One arginine on the target was held by both antibody chains at once in the starting model, through a salt bridge from the heavy chain and a backbone hydrogen bond from the light chain. It sat on a helix of an ANTAR domain-containing protein from Eubacteriales, and the binder was an antibody Fv. All the structures and binding outcomes described here were computed, and none was measured.

Target sequence: MISVIVAFPKLEEARSIKNLLVRNGIDVIAACTTGAQVMNLTDDLDYGIVVSGYKFVDMMYSELLECIPETFNMLLVASQRYYSECSTSDIVCLSMPIKAADLVDTVNLMYDKLYYQMKRAKSKPAIRTEEEKQVITHAKLMLMQQKGMTEEEAHKYLQKKSMDNGTNLVETAHMILDVF

Starting Fv: VH: EVQLVESGGGLVQPGGSLRLSCAASGFTISDFLMNWVRQAPGKGLEWVGEIGLKSSGGTTHYAESVKGRFTISRDDSKNSLYLQMNSLKTEDTAVYYCARGNLFELTEDGLINEAGPWGQGTTVTVSS VL: DIVMTQTPLSLSVTPGQPASISCKSSQSLVYDDTVPFLNWVLQKPGQSPQRLIYEVSKRDSGVPDRFSGSGSGTDFTLKISRVEAEDVGVYYCMQDLKGITFGQGTKLEIK

Structure prediction before any mutation:
């Protein structure tokens, strides 16, 4: 699953940017005002995009980039005077002033690229630990016992839920077990 | 100057069709969410539908009262918005406005959110 | 569809007196923790509609500070602290979270 997070130091601006993106069909899961808030969210997430301001009360964008998972890409929004820093990194940068169309287009392009990367990574054969295999087996057994599914039906249900939610099979199995 | 000018209104019989046009000047129409809104004589405003930014895929959405009968499109080369109205009913009688979505711009001094302009409207009368 | 319900539908106000218009939505106008997608629009006699307030309480440029918006959840209010002759027209609340829906309108007249 690809998550979009908006992080800007002023709450009103972070919320307004979230409003803009949501109105344009982008599912933004949070409007954060600190690097710590972003870090806490991304620890439990798979793939994503952080639409980030330059500086927070607790850290700079560059420090935040170092602290979030490598599966997260950053779109940095910064004033023109910081352009040289922007242009020297391997992150996507937009310098202010920025129009809605440019912001939306950039997020969508980043989303499409990341979606392709995620699909390739999840299609590779996974080497699972014994513990991970047991979680998957347990979720299938619960579906068979509680929902009357055959093993084949439980497996297909897990695969469909994994695809629908954008989670891997182990994550999906945990989510199913939590319902029971 | 940022302007929207609607045209194509007129008298049409029930079951007929009509195509409204909205010519935009002073801005690029594909960079904005665009709306059609109507107002029946002596009544309040009723949203008809929208077409999203080109960067968002230009997705259309419609009010339930017109879904399946009306189609919104735009022509970027003419900087124009269209409303194709089919299977018209007497309750479709109204002044039809096109309206630009808001101008949103991130600046160093804060977020700009400026209301988009409305056109002057064009009148559609559906009557026997 | 989200339904927007305004009360009252008509106001007759003595110049200089306050006015208050209520708007209720059939469902929440937030997406998670966004600012509510609630706007106020004025249509003056013979004119096209114009937005007055966006994001519940933010006034558009040129809107006098006697106009104020407030609310949360599903309940919203537009207040005019001192009504002037130029304020006559029809006021609509408007949601823009999921398509657009207008309230029925409140006609403001001067006594």

Antibody residues carry the label HC (heavy chain) or LC (light chain), and unlabelled residues, such as that arginine, R23, belong to the target. Numbering runs sequentially along each chain and follows no antibody scheme.

At the start, the light chain lay along the helix bearing E12, S16, K18 and V22, while CDR-H3 reached between that helix and the loop around I98. A script made each variant by mutating the parent sequence, meaning the best design up to that point.

## Variant 1: HC D31F and HC L111W

Pairing HC D31F in CDR-H1 with HC L111W in CDR-H3 put this variant far behind the starting sequence in the prediction. The aspartate had rested against A101 and the leucine against S16. With two large aromatics in their place, the antibody could not be placed reliably on the target. Crowding was a plausible cause, but neither mutation could be blamed individually.

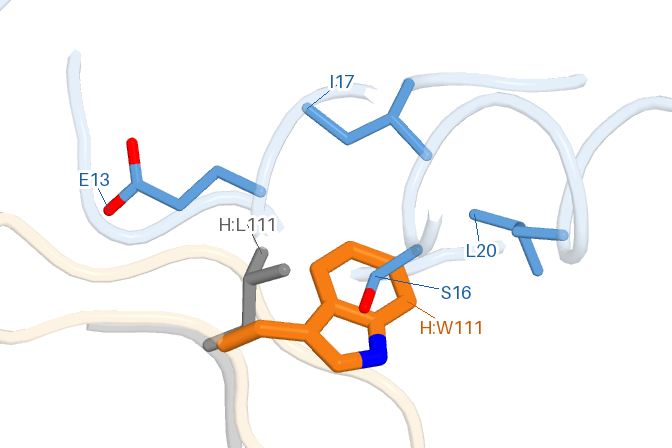
HC L111W beside E13, S16, I17 and L20, with the old side chain in gray, the new one in orange and target residues in blue. Throughout, dashed lines are the polar contacts of just the one model drawn; the description keeps to bonds found in a majority of the models.

## Variant 2: HC L106F

HC L106F, in CDR-H3, came out ahead in the prediction. Leucine had packed against I17, V77 and M96. Phenylalanine kept I17 and V77, reached F8 and E13 in place of M96, and preserved the backbone hydrogen bond with I98. The larger ring probably filled this mostly hydrophobic pocket better, even though HC E105 lost contact with P97 and HC L111 with S16. This became the parent sequence.

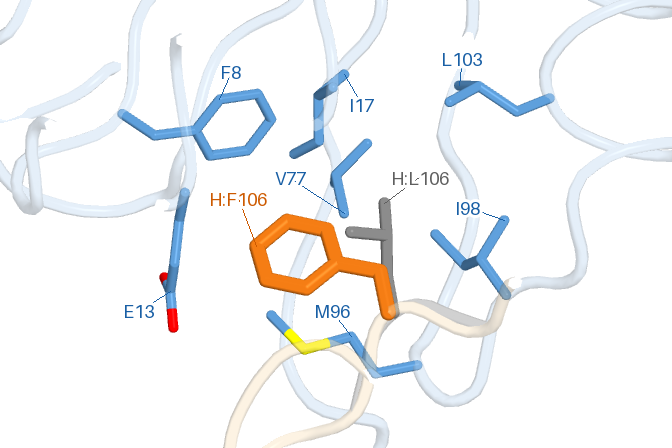
HC L106F among F8, E13, I17, V77, M96 and I98.

## Variant 3: LC V35D

With LC V35D in CDR-L1, the design fell behind the parent sequence. Valine had leaned on R15 and made a backbone hydrogen bond to N19. Aspartate traded both for a salt bridge with R15, while LC E55 and LC K58 lost their hydrogen bonds to S16. One new charge pair apparently did not repay the disturbance along the helix.

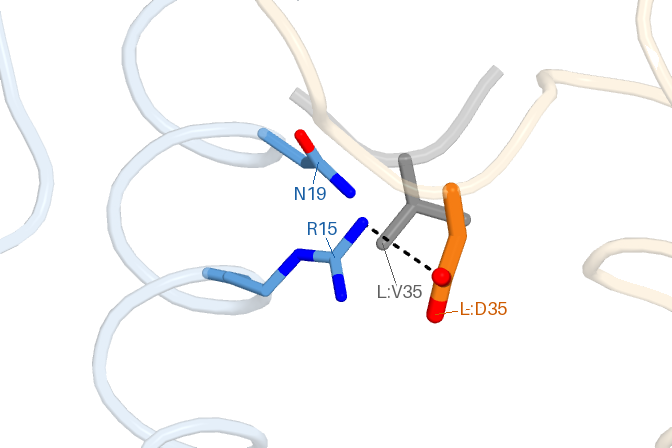
LC V35D with R15 and N19.

## Variant 4: HC E105T

The CDR-H3 mutation HC E105T came out far behind. Glutamate had lain against K99, whereas the shorter threonine met P97. HC L111 also shifted from E13 and I17 to S16, and LC F37 lost R23. A long acidic side chain may have suited the neighbouring lysine, and a branched one may have changed how the loop sat.

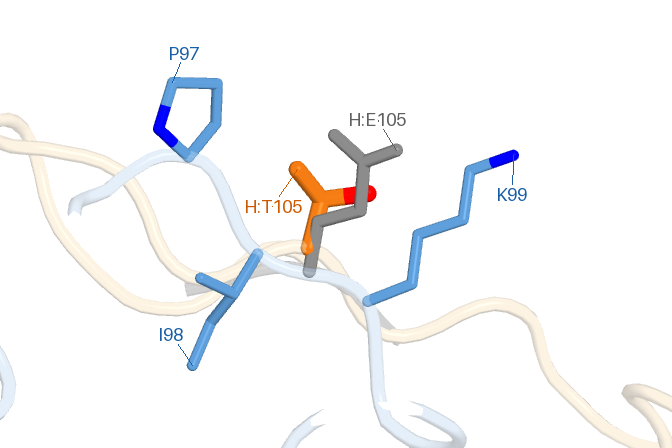
HC E105T next to P97, I98 and K99.

## Variant 5: LC D33W

The prediction placed LC D33W, in CDR-L1, behind the parent sequence. Aspartate had formed a salt bridge with K18, while tryptophan offered a backbone hydrogen bond to R15 and no clear packing for its ring. Across the interface, HC E105 left K99 and HC L111 left E13 and I17. The added bulk seemed to unsettle other contacts for little return.

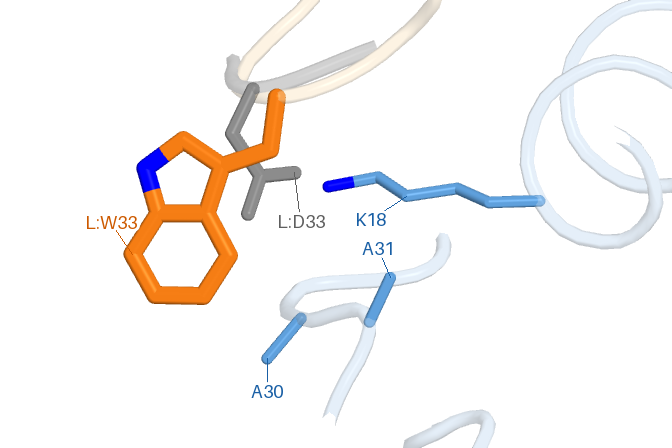
LC D33W near K18, A30 and A31.

## Variant 6: LC K58T and LC G99W

LC K58T in CDR-L2 and LC G99W in CDR-L3 together landed far behind. The lysine had made a salt bridge with E12 and a hydrogen bond to S16, and the glycine had only grazed R23. No dependable model of the new complex emerged. Removing the charge could have been responsible, as could forcing a large ring into a glycine's space.

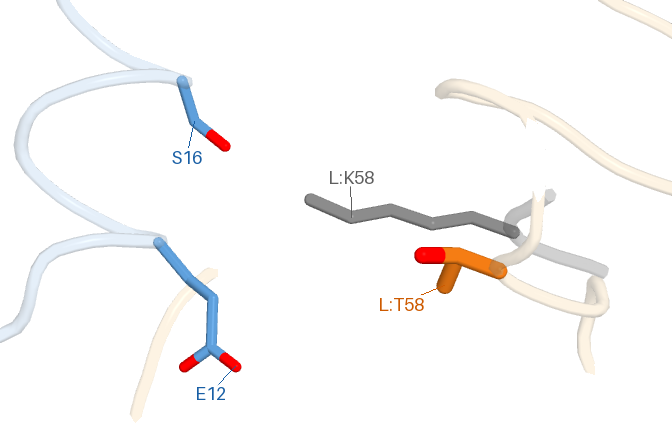
LC K58T with E12 and S16.

## Variant 7: HC L53D and HC F104L

Combining HC L53D in CDR-H2 with HC F104L in CDR-H3 left the design far behind in the prediction. HC L53 had touched A101, and HC F104 had covered I17, L20 and A100 while pairing its backbone with that of A100. The variant's position on the target was too uncertain to read new contacts. Both mutations plausibly weakened hydrophobic packing, one by adding charge and the other by removing a ring, but their effects could not be separated.

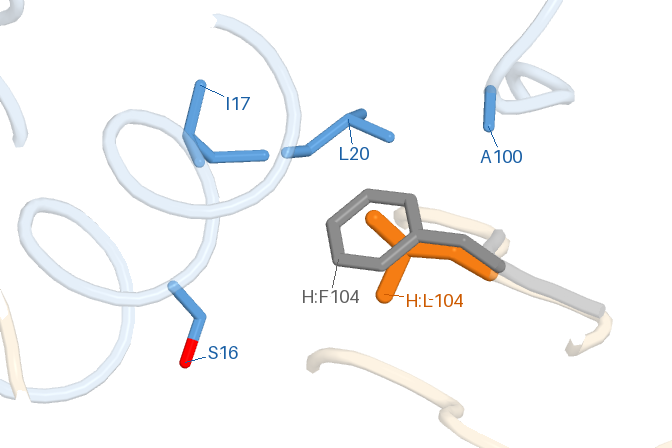
HC F104L beside S16, I17, L20 and A100.

## Variant 8: HC E108I

HC E108I, in CDR-H3, finished far behind the parent sequence. Glutamate had done three jobs: hydrogen bonding to S79, packing against S79 and M96, and forming a salt bridge with R81. Isoleucine merely brushed S79 and M96. The position appeared to need both reach and a polar tip, and isoleucine supplied neither.

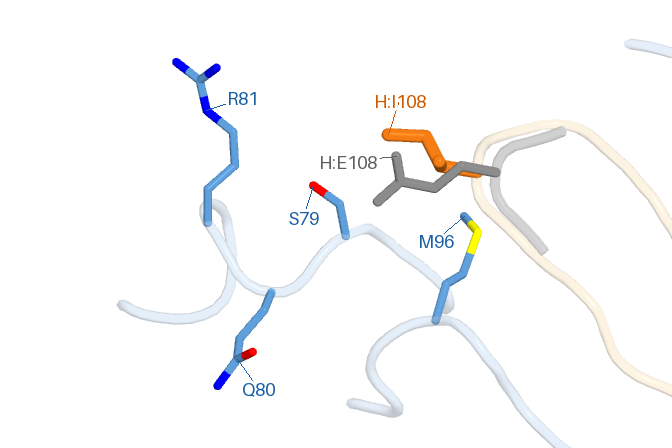
HC E108I with S79, Q80, R81 and M96.

## Variant 9: HC F106W

Enlarging the CDR-H3 ring with HC F106W came out about level. Tryptophan kept F8, I17, V77 and the backbone bond with I98, gave up E13, and added packing against M96, I98 and L103. Meanwhile HC E108 lost its hydrogen bond to S79, and HC E105 moved from K99 to P97. The gains and losses may have cancelled, and the parent sequence kept phenylalanine.

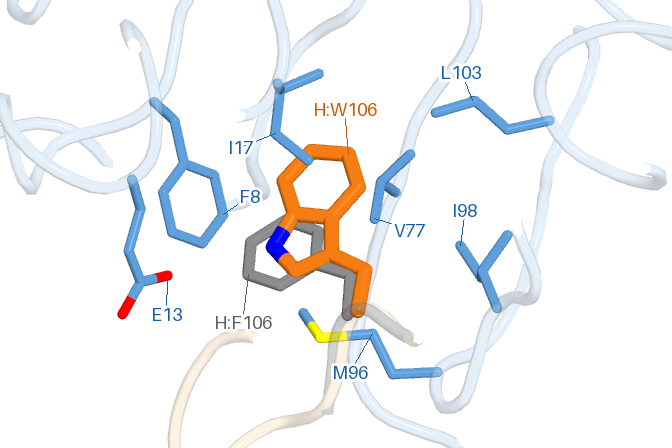
HC F106W among F8, I17, V77, M96, I98 and L103.

## Variant 10: HC L33N and HC S55A

HC L33N in CDR-H1, together with HC S55A in CDR-H2, moved the design ahead in the prediction. The leucine had been at the very edge of contact with R23, and asparagine lightly touched both R23 and N24. Alanine gave up serine's hydrogen bond to the A101 backbone but added packing against V104, keeping the D105 contact and the backbone bond to N108. Either a more polar neighbour for N24 or a better nonpolar fit at V104 could have helped. Both mutations entered the parent sequence.

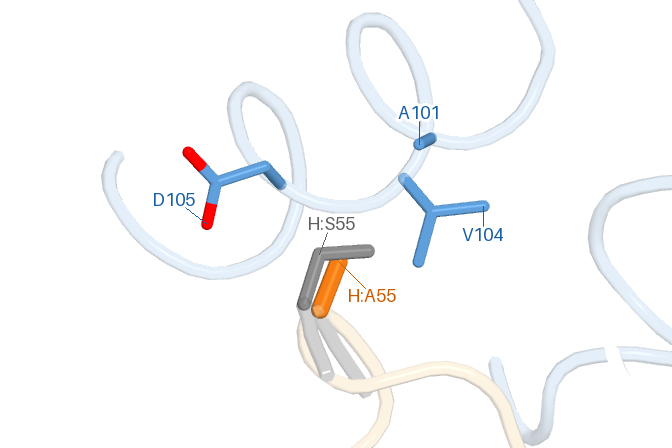
HC S55A beside A101, V104 and D105.

## Variant 11: HC E105T

Tried on the updated parent sequence, HC E105T again came out far behind. Glutamate had packed against P97 and K99, but threonine only skimmed P97, I98 and K99. HC L111 once more slid from E13 and I17 to S16. Seeing the same shift twice strengthened the inference that this glutamate helped to position CDR-H3.

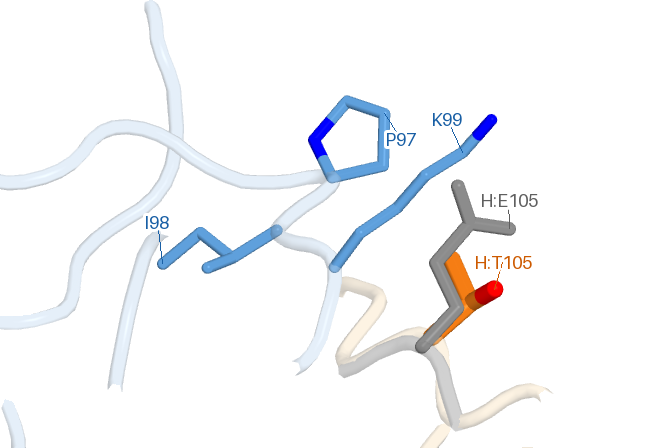
HC E105T alongside P97, I98 and K99.

## Variant 12: HC L111P

The prediction put HC L111P, in CDR-H3, roughly even with the parent sequence. Proline touched S16 where leucine had touched E13 and I17. The light chain lost both hydrogen bonds to S16, along with the contact between LC F37 and V22. The contacts did not explain why these losses cost so little, though the result suggested that the shift at HC 111 was not enough to account for the earlier setbacks. Leucine stayed.

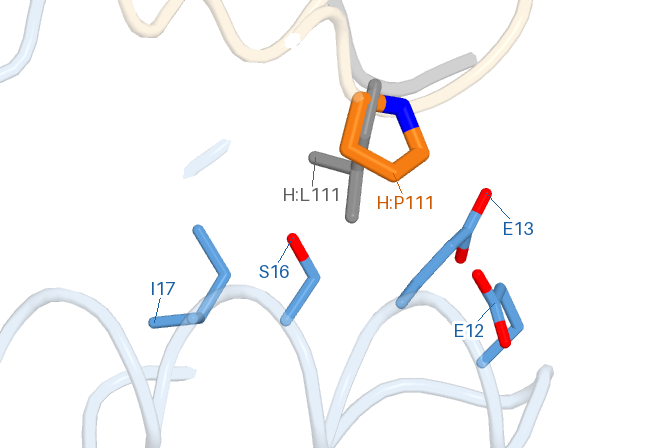
HC L111P with E12, E13, S16 and I17.

## Variant 13: LC D32N

LC D32N, in CDR-L1, came out ahead. Aspartate's salt bridge with K18 gave way to a backbone hydrogen bond to K18 and a hydrogen bond to D27. LC D33 also lost its K18 salt bridge and its bond to R15, while LC T34 moved from N19 to V22. A neutral amide probably sat more comfortably beside the acidic D27 than a second carboxylate had, and salt bridges exposed to water often contribute little. The mutation was carried forward.

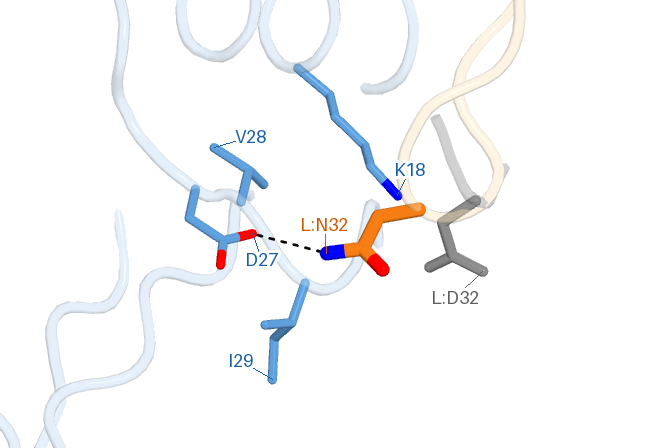
LC D32N near K18, D27, V28 and I29.

## Variant 14: LC F37E

The CDR-L1 mutation LC F37E dropped the design far behind. Phenylalanine had spread across N19, V22 and R23, whereas glutamate made only a hydrogen bond to N19. The salt bridge between HC E50 and R23 disappeared, HC F104 and HC L111 both lost I17, and LC E55 ended up near the like-charged E12. The ring seemed to help seat both chains on the helix.

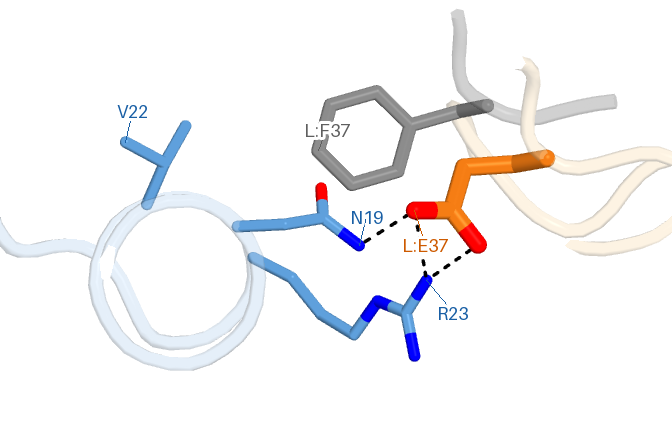
LC F37E with N19, V22 and R23.

## Variant 15: HC L111I and LC Y31I

A variant carrying HC L111I in CDR-H3 and LC Y31I in CDR-L1 ended about level in the prediction. HC I111 kept E13 and I17 and added S16. LC I31 kept V22 but lost the tyrosine's packing and hydrogen bond with D27. Both changes may have been harmless, or one may have offset the other. Neither was kept.

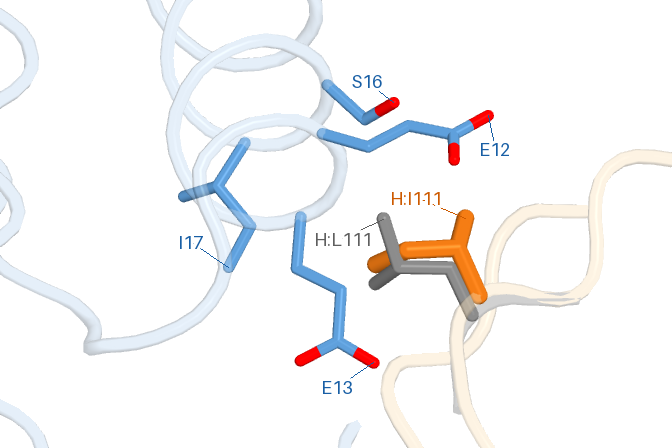
HC L111I beside E12, E13, S16 and I17.

## Variant 16: HC D31I

HC D31I, in CDR-H1, came out neither clearly ahead nor behind. Isoleucine rested on A101 just as aspartate had. Some heavy chain packing appeared elsewhere, including HC L53 against A101, while LC T34 lost V22. This contact seemed fairly indifferent to charge, and the parent sequence was unchanged.

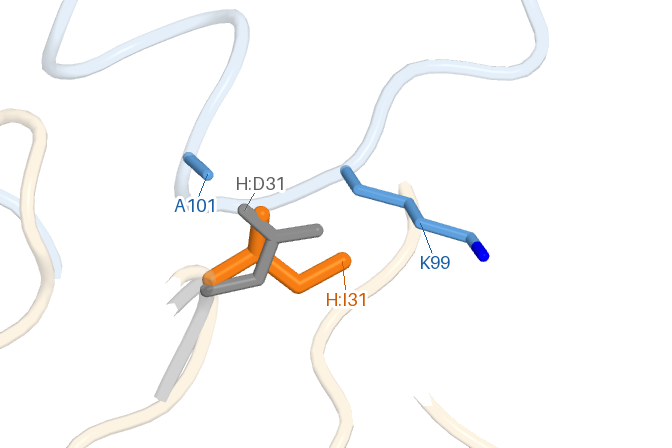
HC D31I next to K99 and A101.

## Variant 17: LC F37N

With LC F37N in CDR-L1, the variant came out behind the parent sequence. Like glutamate before it, asparagine replaced the ring's packing on N19, V22 and R23 with a hydrogen bond to N19. HC F104 lost I17, and LC N32 lost its bond to D27. The smaller setback may have reflected the neutral side chain and the survival of the HC E50 salt bridge, but neither polar residue made up for the ring.

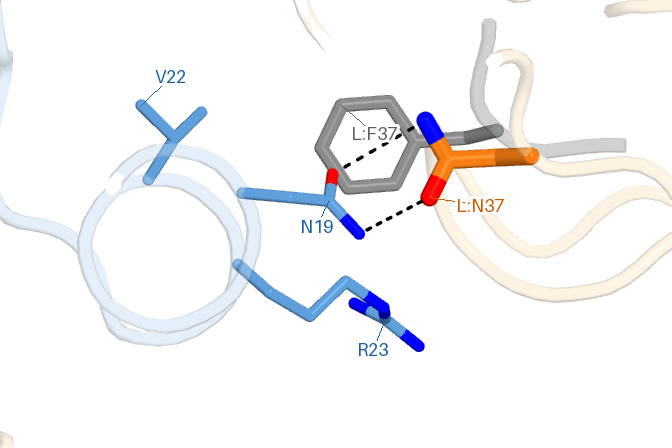
LC F37N beside N19, V22 and R23.

## The final design

The best design overall was variant 13, which carried HC L33N, HC S55A, HC L106F and LC D32N. It came out far ahead of the starting sequence in the prediction, with a confidently modelled interface in which HC N33 made a hydrogen bond to N24.

Final Fv: VH: EVQLVESGGGLVQPGGSLRLSCAASGFTISDFNMNWVRQAPGKGLEWVGEIGLKASGGTTHYAESVKGRFTISRDDSKNSLYLQMNSLKTEDTAVYYCARGNLFEFTEDGLINEAGPWGQGTTVTVSS VL: DIVMTQTPLSLSVTPGQPASISCKSSQSLVYNDTVPFLNWVLQKPGQSPQRLIYEVSKRDSGVPDRFSGSGSGTDFTLKISRVEAEDVGVYYCMQDLKGITFGQGTKLEIK

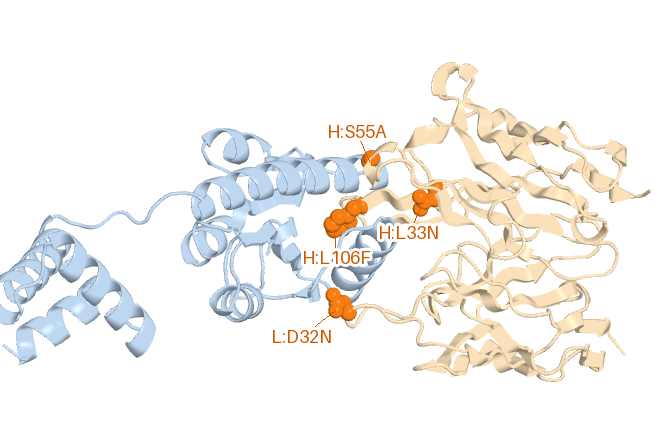
The whole final complex, with the target in pale blue, the antibody in pale orange and side chains that differ from the start as orange spheres.

## What this target wants from a binder

The predictions favored an aromatic core in CDR-H3. At HC 106, phenylalanine did better than leucine in the pocket lined by F8, I17 and V77, and tryptophan brought no further gain. HC F104 covered I17, L20 and A100, although it was never mutated alone. Backbone hydrogen bonds tied these two positions to I98 and A100. Around that core, long acidic side chains were preferred at HC 105, beside K99, and at HC 108, beside S79 and M96. The shorter, branched replacements tried there fell far behind.

Along the helix, the predictions favored phenylalanine over polar residues at LC 37, lying across N19, V22 and R23, with HC E50 and LC D96 holding the arginine. They preferred a neutral amide to an acid at LC 32, near D27, and valine to aspartate at LC 35. Asparagine at HC 33 and alanine at HC 55 were favored as a pair.

HC 31 and HC 111 tolerated moderate changes, but not large aromatics at both together. The predictions also argued against tryptophan at LC 33 and against the paired mutations that removed LC K58 or HC F104. Salt bridges alone were a poor guide to predicted binding: one variant gained a bridge to R15 and fell behind, while another gave up its bridges to K18 and came out ahead.